# Substitutions in a nanobody against the RepA N-terminus

The target is the N-terminal region of replication initiator protein A (RepA) from Bacillota. Its site combines a helix, several strands and their neighbouring loops, including the end of the chain shown. All structures and binding effects here are computed rather than measured.

Target sequence: MFYKVPKALFTEEKYRSVSTDAKMLYGLLLDRMHLSAKNGWTDKQGRVYQFFTVKEARDKLRFGHEKICKLFSELERADLIVRKRQGQGKPSIIYLKKF

Starting nanobody (VHH): QVQLQESGGGLVQAGGSLRLSCAASGRTFSSYDMGWFRQAPGKEREFVATVLRSGGITVYADFVKGRFTLSRDNAKNMVYLQMNSLKPEDTAVYYCGAYSSRLIMLSPEEVDYWGQGTQVTVSS

Here is the predicted structure of the unmutated complex.
């Protein structure tokens, strides 16, 4: 079983500033997004989403909380994910932007 | 712009099979996720299956239950929907659709281009 990290993250100039660790997080999110698609997790417009918590990312990548938050922010700033906040105490919804 | 043309529809007995094809004209086919949708009389167009532009992931509506297989051939600008074990409730006009969105879409609302449709009729 593999996580796949798109070559575009390494070859396109606009992703040069995205850290290798953030590119790895993207691979995890891509794997999860494919599962969400197969399970039919869609919003009102039919867009596939996921809940992928900071805790889950920490468990899989073995980084601390603060670093994981930075990696999500890197991906968001690079237009590789969209995060939608759901209010107090609810996890954010994540949409993955694919190539 | 891309233009889409469906073919392969027809009349078939319940339990039978049909293979639908969608031919895309244009040089940007590989930039689109491609989907099949269907519309029965008096109903809204509903998602059947989509295959991502990368070709590695295919998503099916729950009602498909392994009966249909979607594939794409980027070299020939073709999409195929193999439909097996057809039921009368599969009777509908089937439409090919193309998405340019970077999000994964499982509904007709954000389809950028539609084909003209091909009729599938399954008799009991």

Numbering runs sequentially along each chain and follows no antibody scheme. At the start, the binder's CDR3 makes backbone hydrogen bonds with target G46, V48 and K98, while CDR2 rests against target helix residues H34 and A37. Binder D33 and R102 form salt bridges with target K98 and D79, respectively.

## Round 1: I104V

I104V is predicted to improve binding and becomes the running best. In CDR3, both residues contact target V48 and K98 and bond to the V48 backbone, but valine touches target M33 in place of A37. Binder S101 loses its backbone hydrogen bond to target K98. The smaller branched side chain may fit more easily between the target's helix and strand.

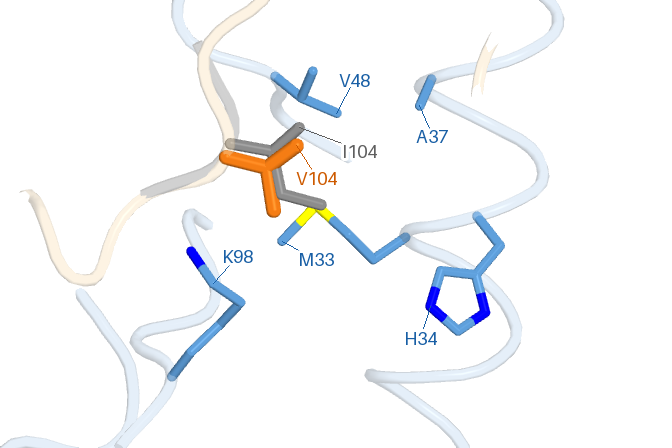
I104V beside target M33, A37, V48 and K98, with the old side chain gray, the new one orange and target residues blue. Here and below, any dashes link polar atoms that lie close in one sampled model; the description keeps to bonds found in a majority of the models.

## Round 2: L106I

The binder bearing L106I is expected to engage the target far less tightly than the running best does. This CDR3 residue keeps its contact with target T42 and its backbone bond to G46, but now leans on G46 instead of V48. Binder I57, S107 and E110 lose interactions, although R53 gains one. Branching closer to the backbone may shift the loop, and leucine stays.

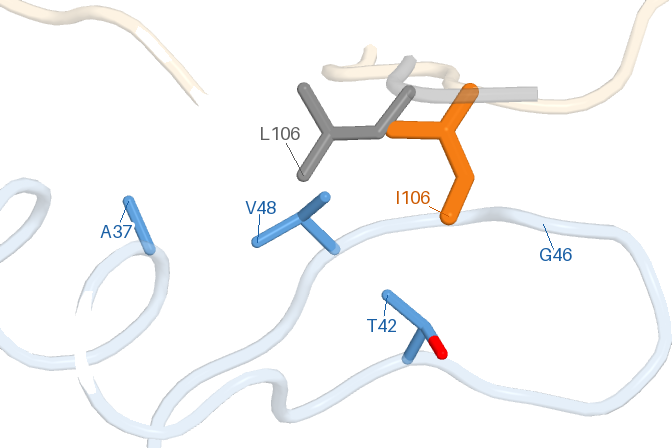
L106I with target A37, T42, G46 and V48.

## Round 3: D33Y

Predicted binding strength for the D33Y variant is far lower than for the running best. Binder D33, in CDR1, forms a salt bridge with target K98, whereas the variant cannot be placed reliably. A bulky neutral ring is probably a poor replacement for the lysine's charge partner. Aspartate is retained.

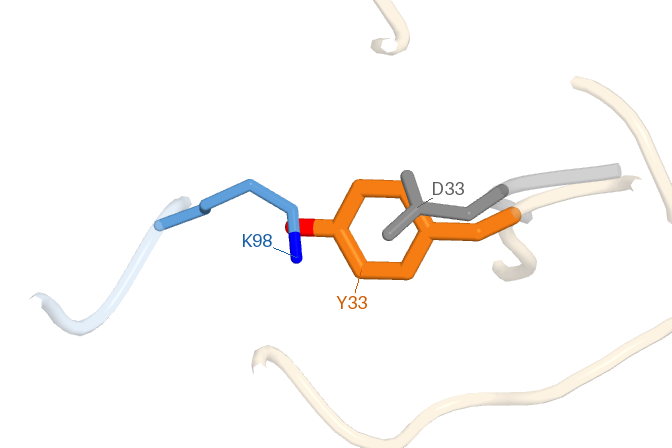
D33Y laid onto the earlier design's pose, beside target K98.

## Round 4: R53W

In the model, R53W makes essentially no difference to binding and is not kept. Binder R53, in CDR2, lies against the like-charged target K98. Tryptophan removes that pairing and contacts target L30, M33, K98 and F99. However, binder R102, L103 and V104 each lose an interaction with target K98 while S101 regains one, so gains and losses may cancel.

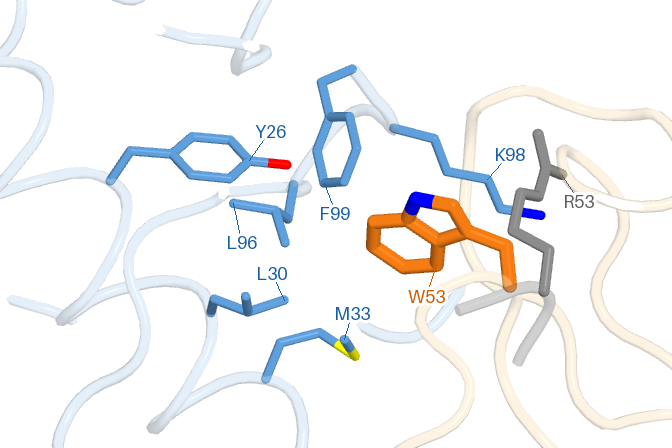
R53W with target L30, M33, K98 and F99.

## Round 5: G55S

The binder bearing G55S is predicted to engage the target more tightly than the running best does, and replaces it. Glycine at this CDR2 position has no stable contact, and serine only grazes target H34. The backbones of binder T58 and S101 gain hydrogen bonds to target K38 and K98, respectively. The benefit may be indirect, with serine restraining a flexible loop.

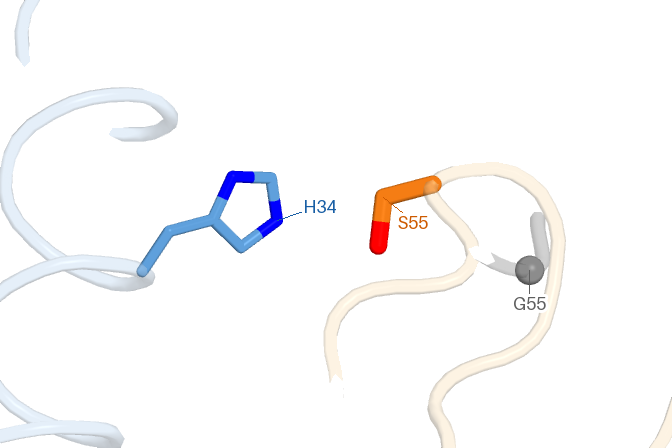
G55S near target H34, with the old binder laid onto the new pose.

## Round 6: S107W

Computed binding strength for the S107W variant is far lower than for the running best. Binder S107, in CDR3, hydrogen-bonds to the backbone of target Q45, and no dependable arrangement emerges with tryptophan. Its large, rigid ring may be hard to fit beside this target loop. Serine stays.

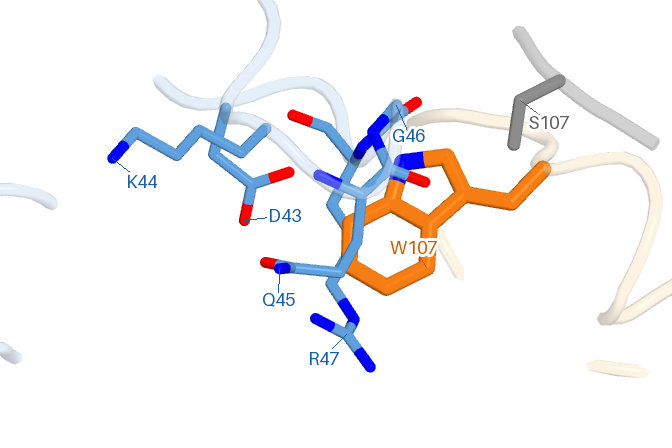
S107W laid onto the earlier design's pose, beside target D43 through R47.

## Round 7: E110D

E110D is predicted to impair binding severely and is dropped. Binder E110, in CDR3, forms a salt bridge with target R47, while the shorter aspartate scarcely reaches R47 or Q45. Binder T58 and S107 also lose their hydrogen bonds to the target. Since the charge is unchanged, the cost may come from shorter reach together with a wider disturbance of the interface.

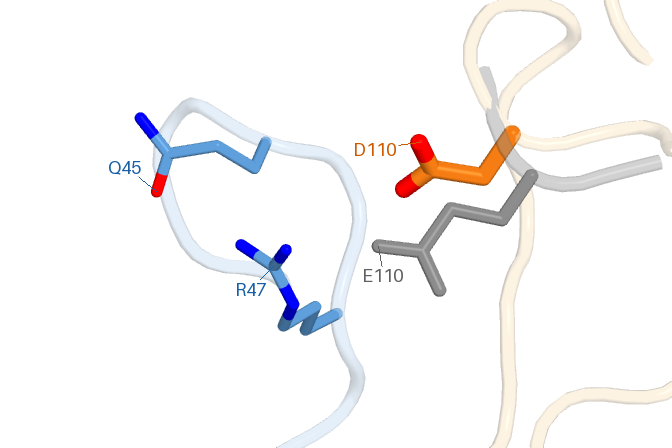
E110D with target Q45 and R47.

## Round 8: L103F+M105I+E109Y

The binder bearing L103F+M105I+E109Y is expected to engage the target more tightly than the running best does, and all three CDR3 substitutions carry forward. Where binder L103 rests on target R47, phenylalanine also reaches V82, Y95 and K97. Binder I105 keeps methionine's contact with target R47, and Y109 settles against target Q45, which glutamate only brushes. The broader packing of binder F103 is a plausible contributor, but this round cannot separate the three effects.

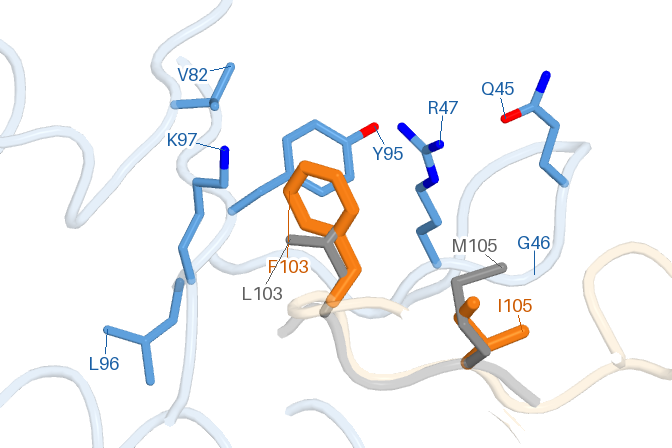
L103F+M105I with target R47, V82, Y95 and K97.

## Round 9: Y109W

Modelled binding strength for the Y109W variant is lower than for the running best, so tyrosine stays. Both rings lie against target Q45, and binder I57 gains a contact with target L30. These contacts do not explain the decline.

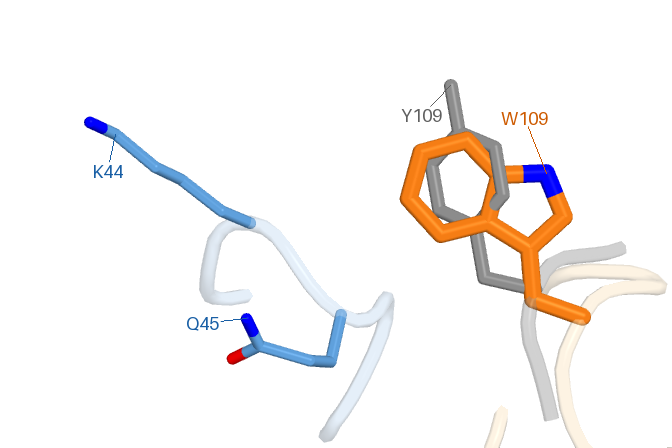
Y109W with target K44 and Q45.

## Round 10: R53W

On the current running best, R53W is predicted to impair binding greatly. Binder R53 now hydrogen-bonds to the backbone of target F99. Tryptophan gives up that bond and touches target K98 and F99 without reaching L30 or M33. Binder R102, V104 and Y109 lose interactions, although D33 gains packing against target K98.

Arginine stays. The contrast with round 4 suggests that the same substitution can have more to lose and less to gain once its surroundings change.

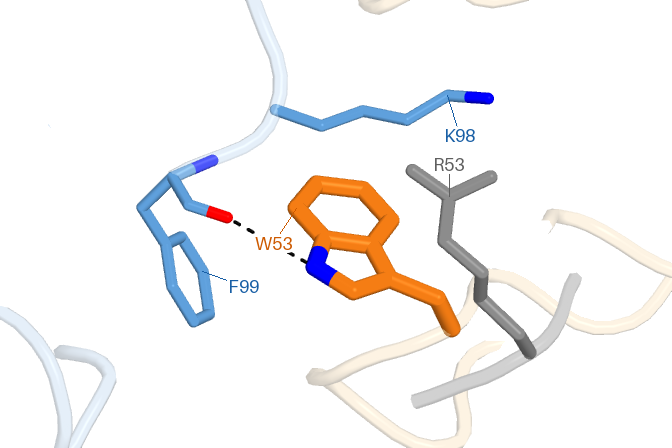
R53W with target K98 and F99.

## Round 11: Y109S

The binder bearing Y109S is expected to engage the target about as tightly as the running best does, and is not adopted. Serine trades tyrosine's packing against target Q45 for a hydrogen bond to that residue's backbone. An aromatic ring therefore seems dispensable here.

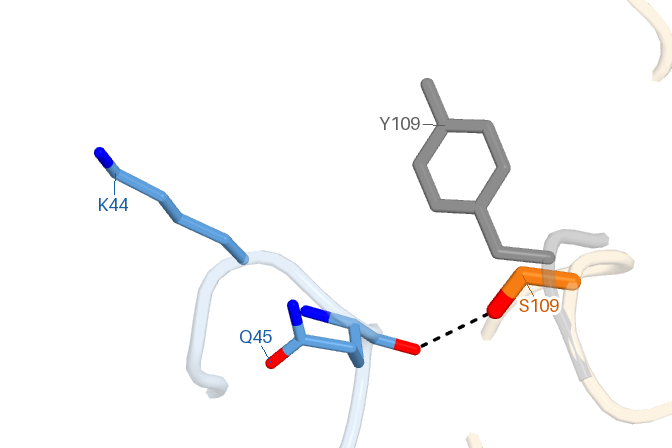
Y109S with target K44 and Q45.

## Round 12: Y99R

Predicted binding strength for the Y99R variant is higher than for the running best, and the substitution carries forward. Neither residue at this CDR3 position makes a lasting target contact. Elsewhere, binder I105 gains a contact with target G46, and binder L106 loses one with target A37. These shifts leave the improvement unexplained.

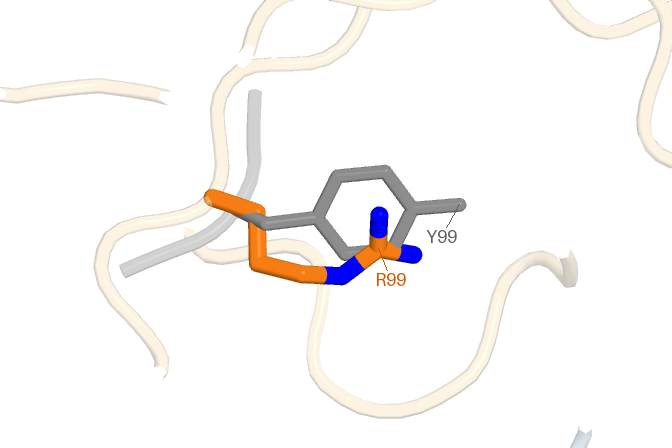
Y99R, with no target residue close enough to be drawn.

## Round 13: E110R

E110R makes little difference to computed binding and is not kept. By now binder E110 only skims target R47, and arginine has no persistent contact. Binder Y109 gains a hydrogen bond to target Q45. Tolerance of a charge reversal suggests that the salt bridge seen in round 7 is not a fixed requirement.

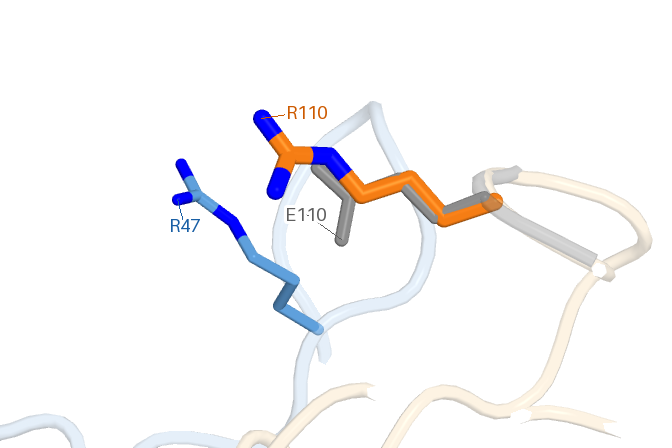
E110R with target R47.

## Round 14: F103Q

The binder bearing F103Q is predicted to engage the target far less tightly than the running best does. Binder F103 sits against target R47, V82, Y95 and K97, while the variant's placement is uncertain. Polar glutamine probably cannot replace a ring on this patch of nonpolar groups and long side-chain stems. Phenylalanine stays.

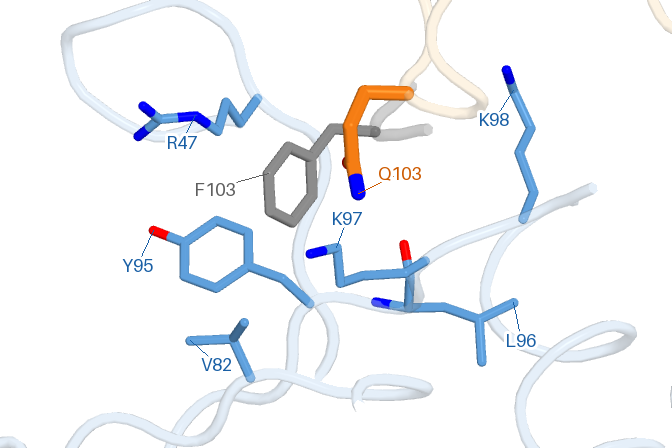
F103Q laid onto the earlier design's pose, with target R47, V82, Y95 and K97.

## Round 15: I105E

Modelled binding strength for the I105E variant is far lower than for the running best. Binder I105 contacts target G46 and R47. Glutamate adds a salt bridge with R47 but loses G46, and binder T58, R102 and Y109 lose interactions while F103 gains a backbone bond. The new charge pair may not repay the cost of stripping water from a carboxylate and unsettling other contacts. Isoleucine stays.

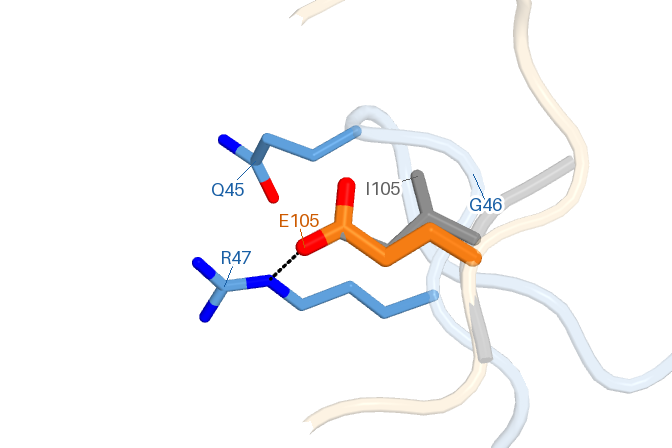
I105E with target Q45, G46 and R47.

## Round 16: I105V

I105V is expected to leave binding about the same and is not adopted. Valine keeps the contact with target G46 but loses R47. Together with round 15, this suggests that nonpolar character matters more here than exact length.

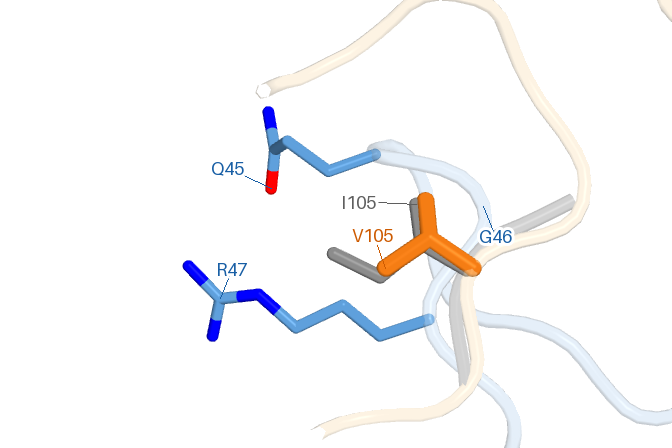
I105V with target Q45, G46 and R47.

## Round 17: S107K

In the model, the binder bearing S107K engages the target about as tightly as the running best does, so serine stays. Lysine hydrogen-bonds to the backbone of target K44 instead of Q45 and rests on G46. Unlike tryptophan, this long side chain is flexible, which may let it keep a hold on the loop.

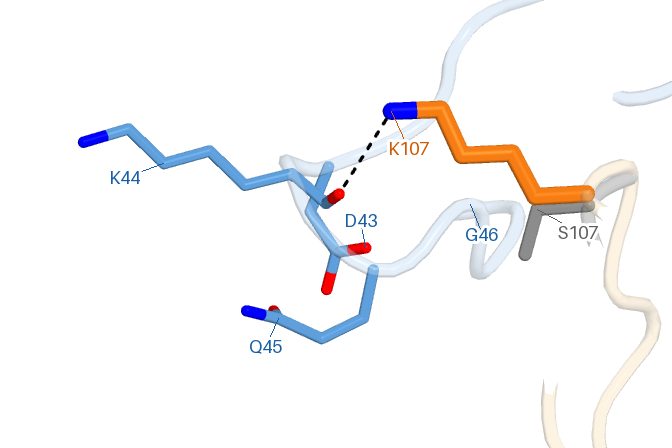
S107K with target D43, K44, Q45 and G46.

## Round 18: R53I+F103D+Y109F

Computed binding strength for the R53I+F103D+Y109F variant is far lower than for the running best, and none of the three is kept. Beforehand, binder R53 bonds to the target F99 backbone, binder F103 covers the patch around target V82, and binder Y109 touches target Q45 and bonds to R47. The variant has no trustworthy pose. Round 14 makes F103D a suspect, but its effect is not isolated.

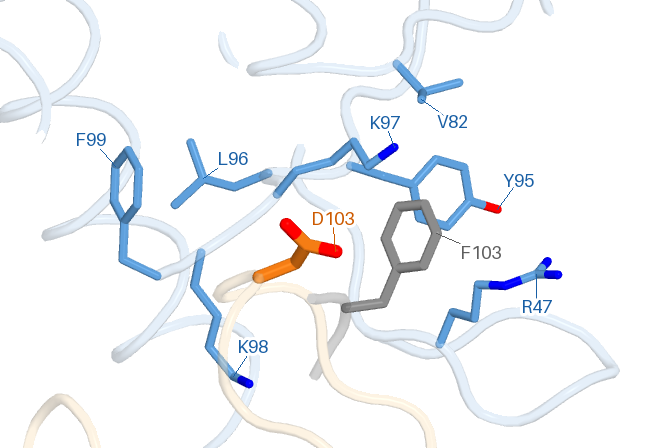
F103D laid onto the earlier design's pose, with target R47, V82, Y95 and K97.

## Round 19: L52H

L52H is predicted to impair binding and is dropped. Binder L52, in CDR2, makes only glancing contact with target H34 and K98. Histidine presses against K98 and bonds to the target F99 backbone, but binder R53 loses its own bond there, and binder T58 and S101 lose their backbone bonds to the target. The new contacts seem to displace more useful ones.

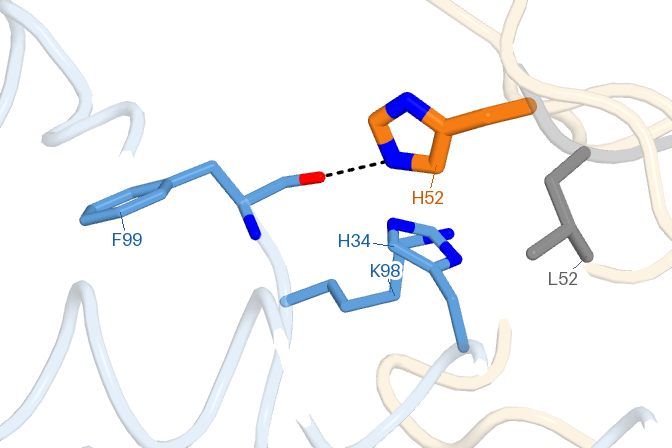
L52H with target H34, K98 and F99.

## The final design: G55S+Y99R+L103F+I104V+M105I+E109Y

The overall best is the design from round 12. It is predicted to bind far better than the starting nanobody, and its interface is modelled with confidence.

Final sequence: QVQLQESGGGLVQAGGSLRLSCAASGRTFSSYDMGWFRQAPGKEREFVATVLRSSGITVYADFVKGRFTLSRDNAKNMVYLQMNSLKPEDTAVYYCGARSSRFVILSPYEVDYWGQGTQVTVSS

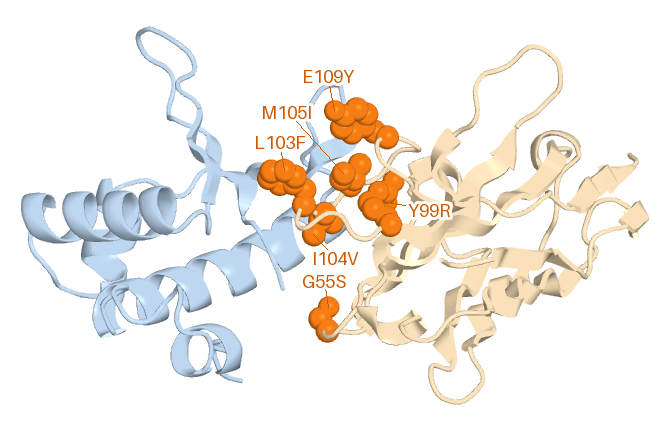
The whole final complex, with the target pale blue, the binder pale orange and side chains that differ from the start as orange spheres.

## What this target wants from a binder

The predictions favor a nonpolar CDR3 stretch held by backbone hydrogen bonds to target G46 and V48. On the binder, that means phenylalanine at 103, compact valine at 104, isoleucine or valine at 105, and leucine at 106. Around this core, they favor keeping binder D33 paired with target K98, R53 bonded to the target F99 backbone, and serine at 55. Binder R102 bridges to target D79 but is never varied, and binder R99 helps without a stable contact.

The binder's edge is more tolerant, accepting serine or lysine at 107, tyrosine or serine at 109, and glutamate or arginine at 110. The predictions disfavor tyrosine at 33, histidine at 52, a polar residue at 103, glutamate at 105, isoleucine at 106 and aspartate at 110. They also argue against tryptophan at 107 or 109, and at 53, where it is neutral at best.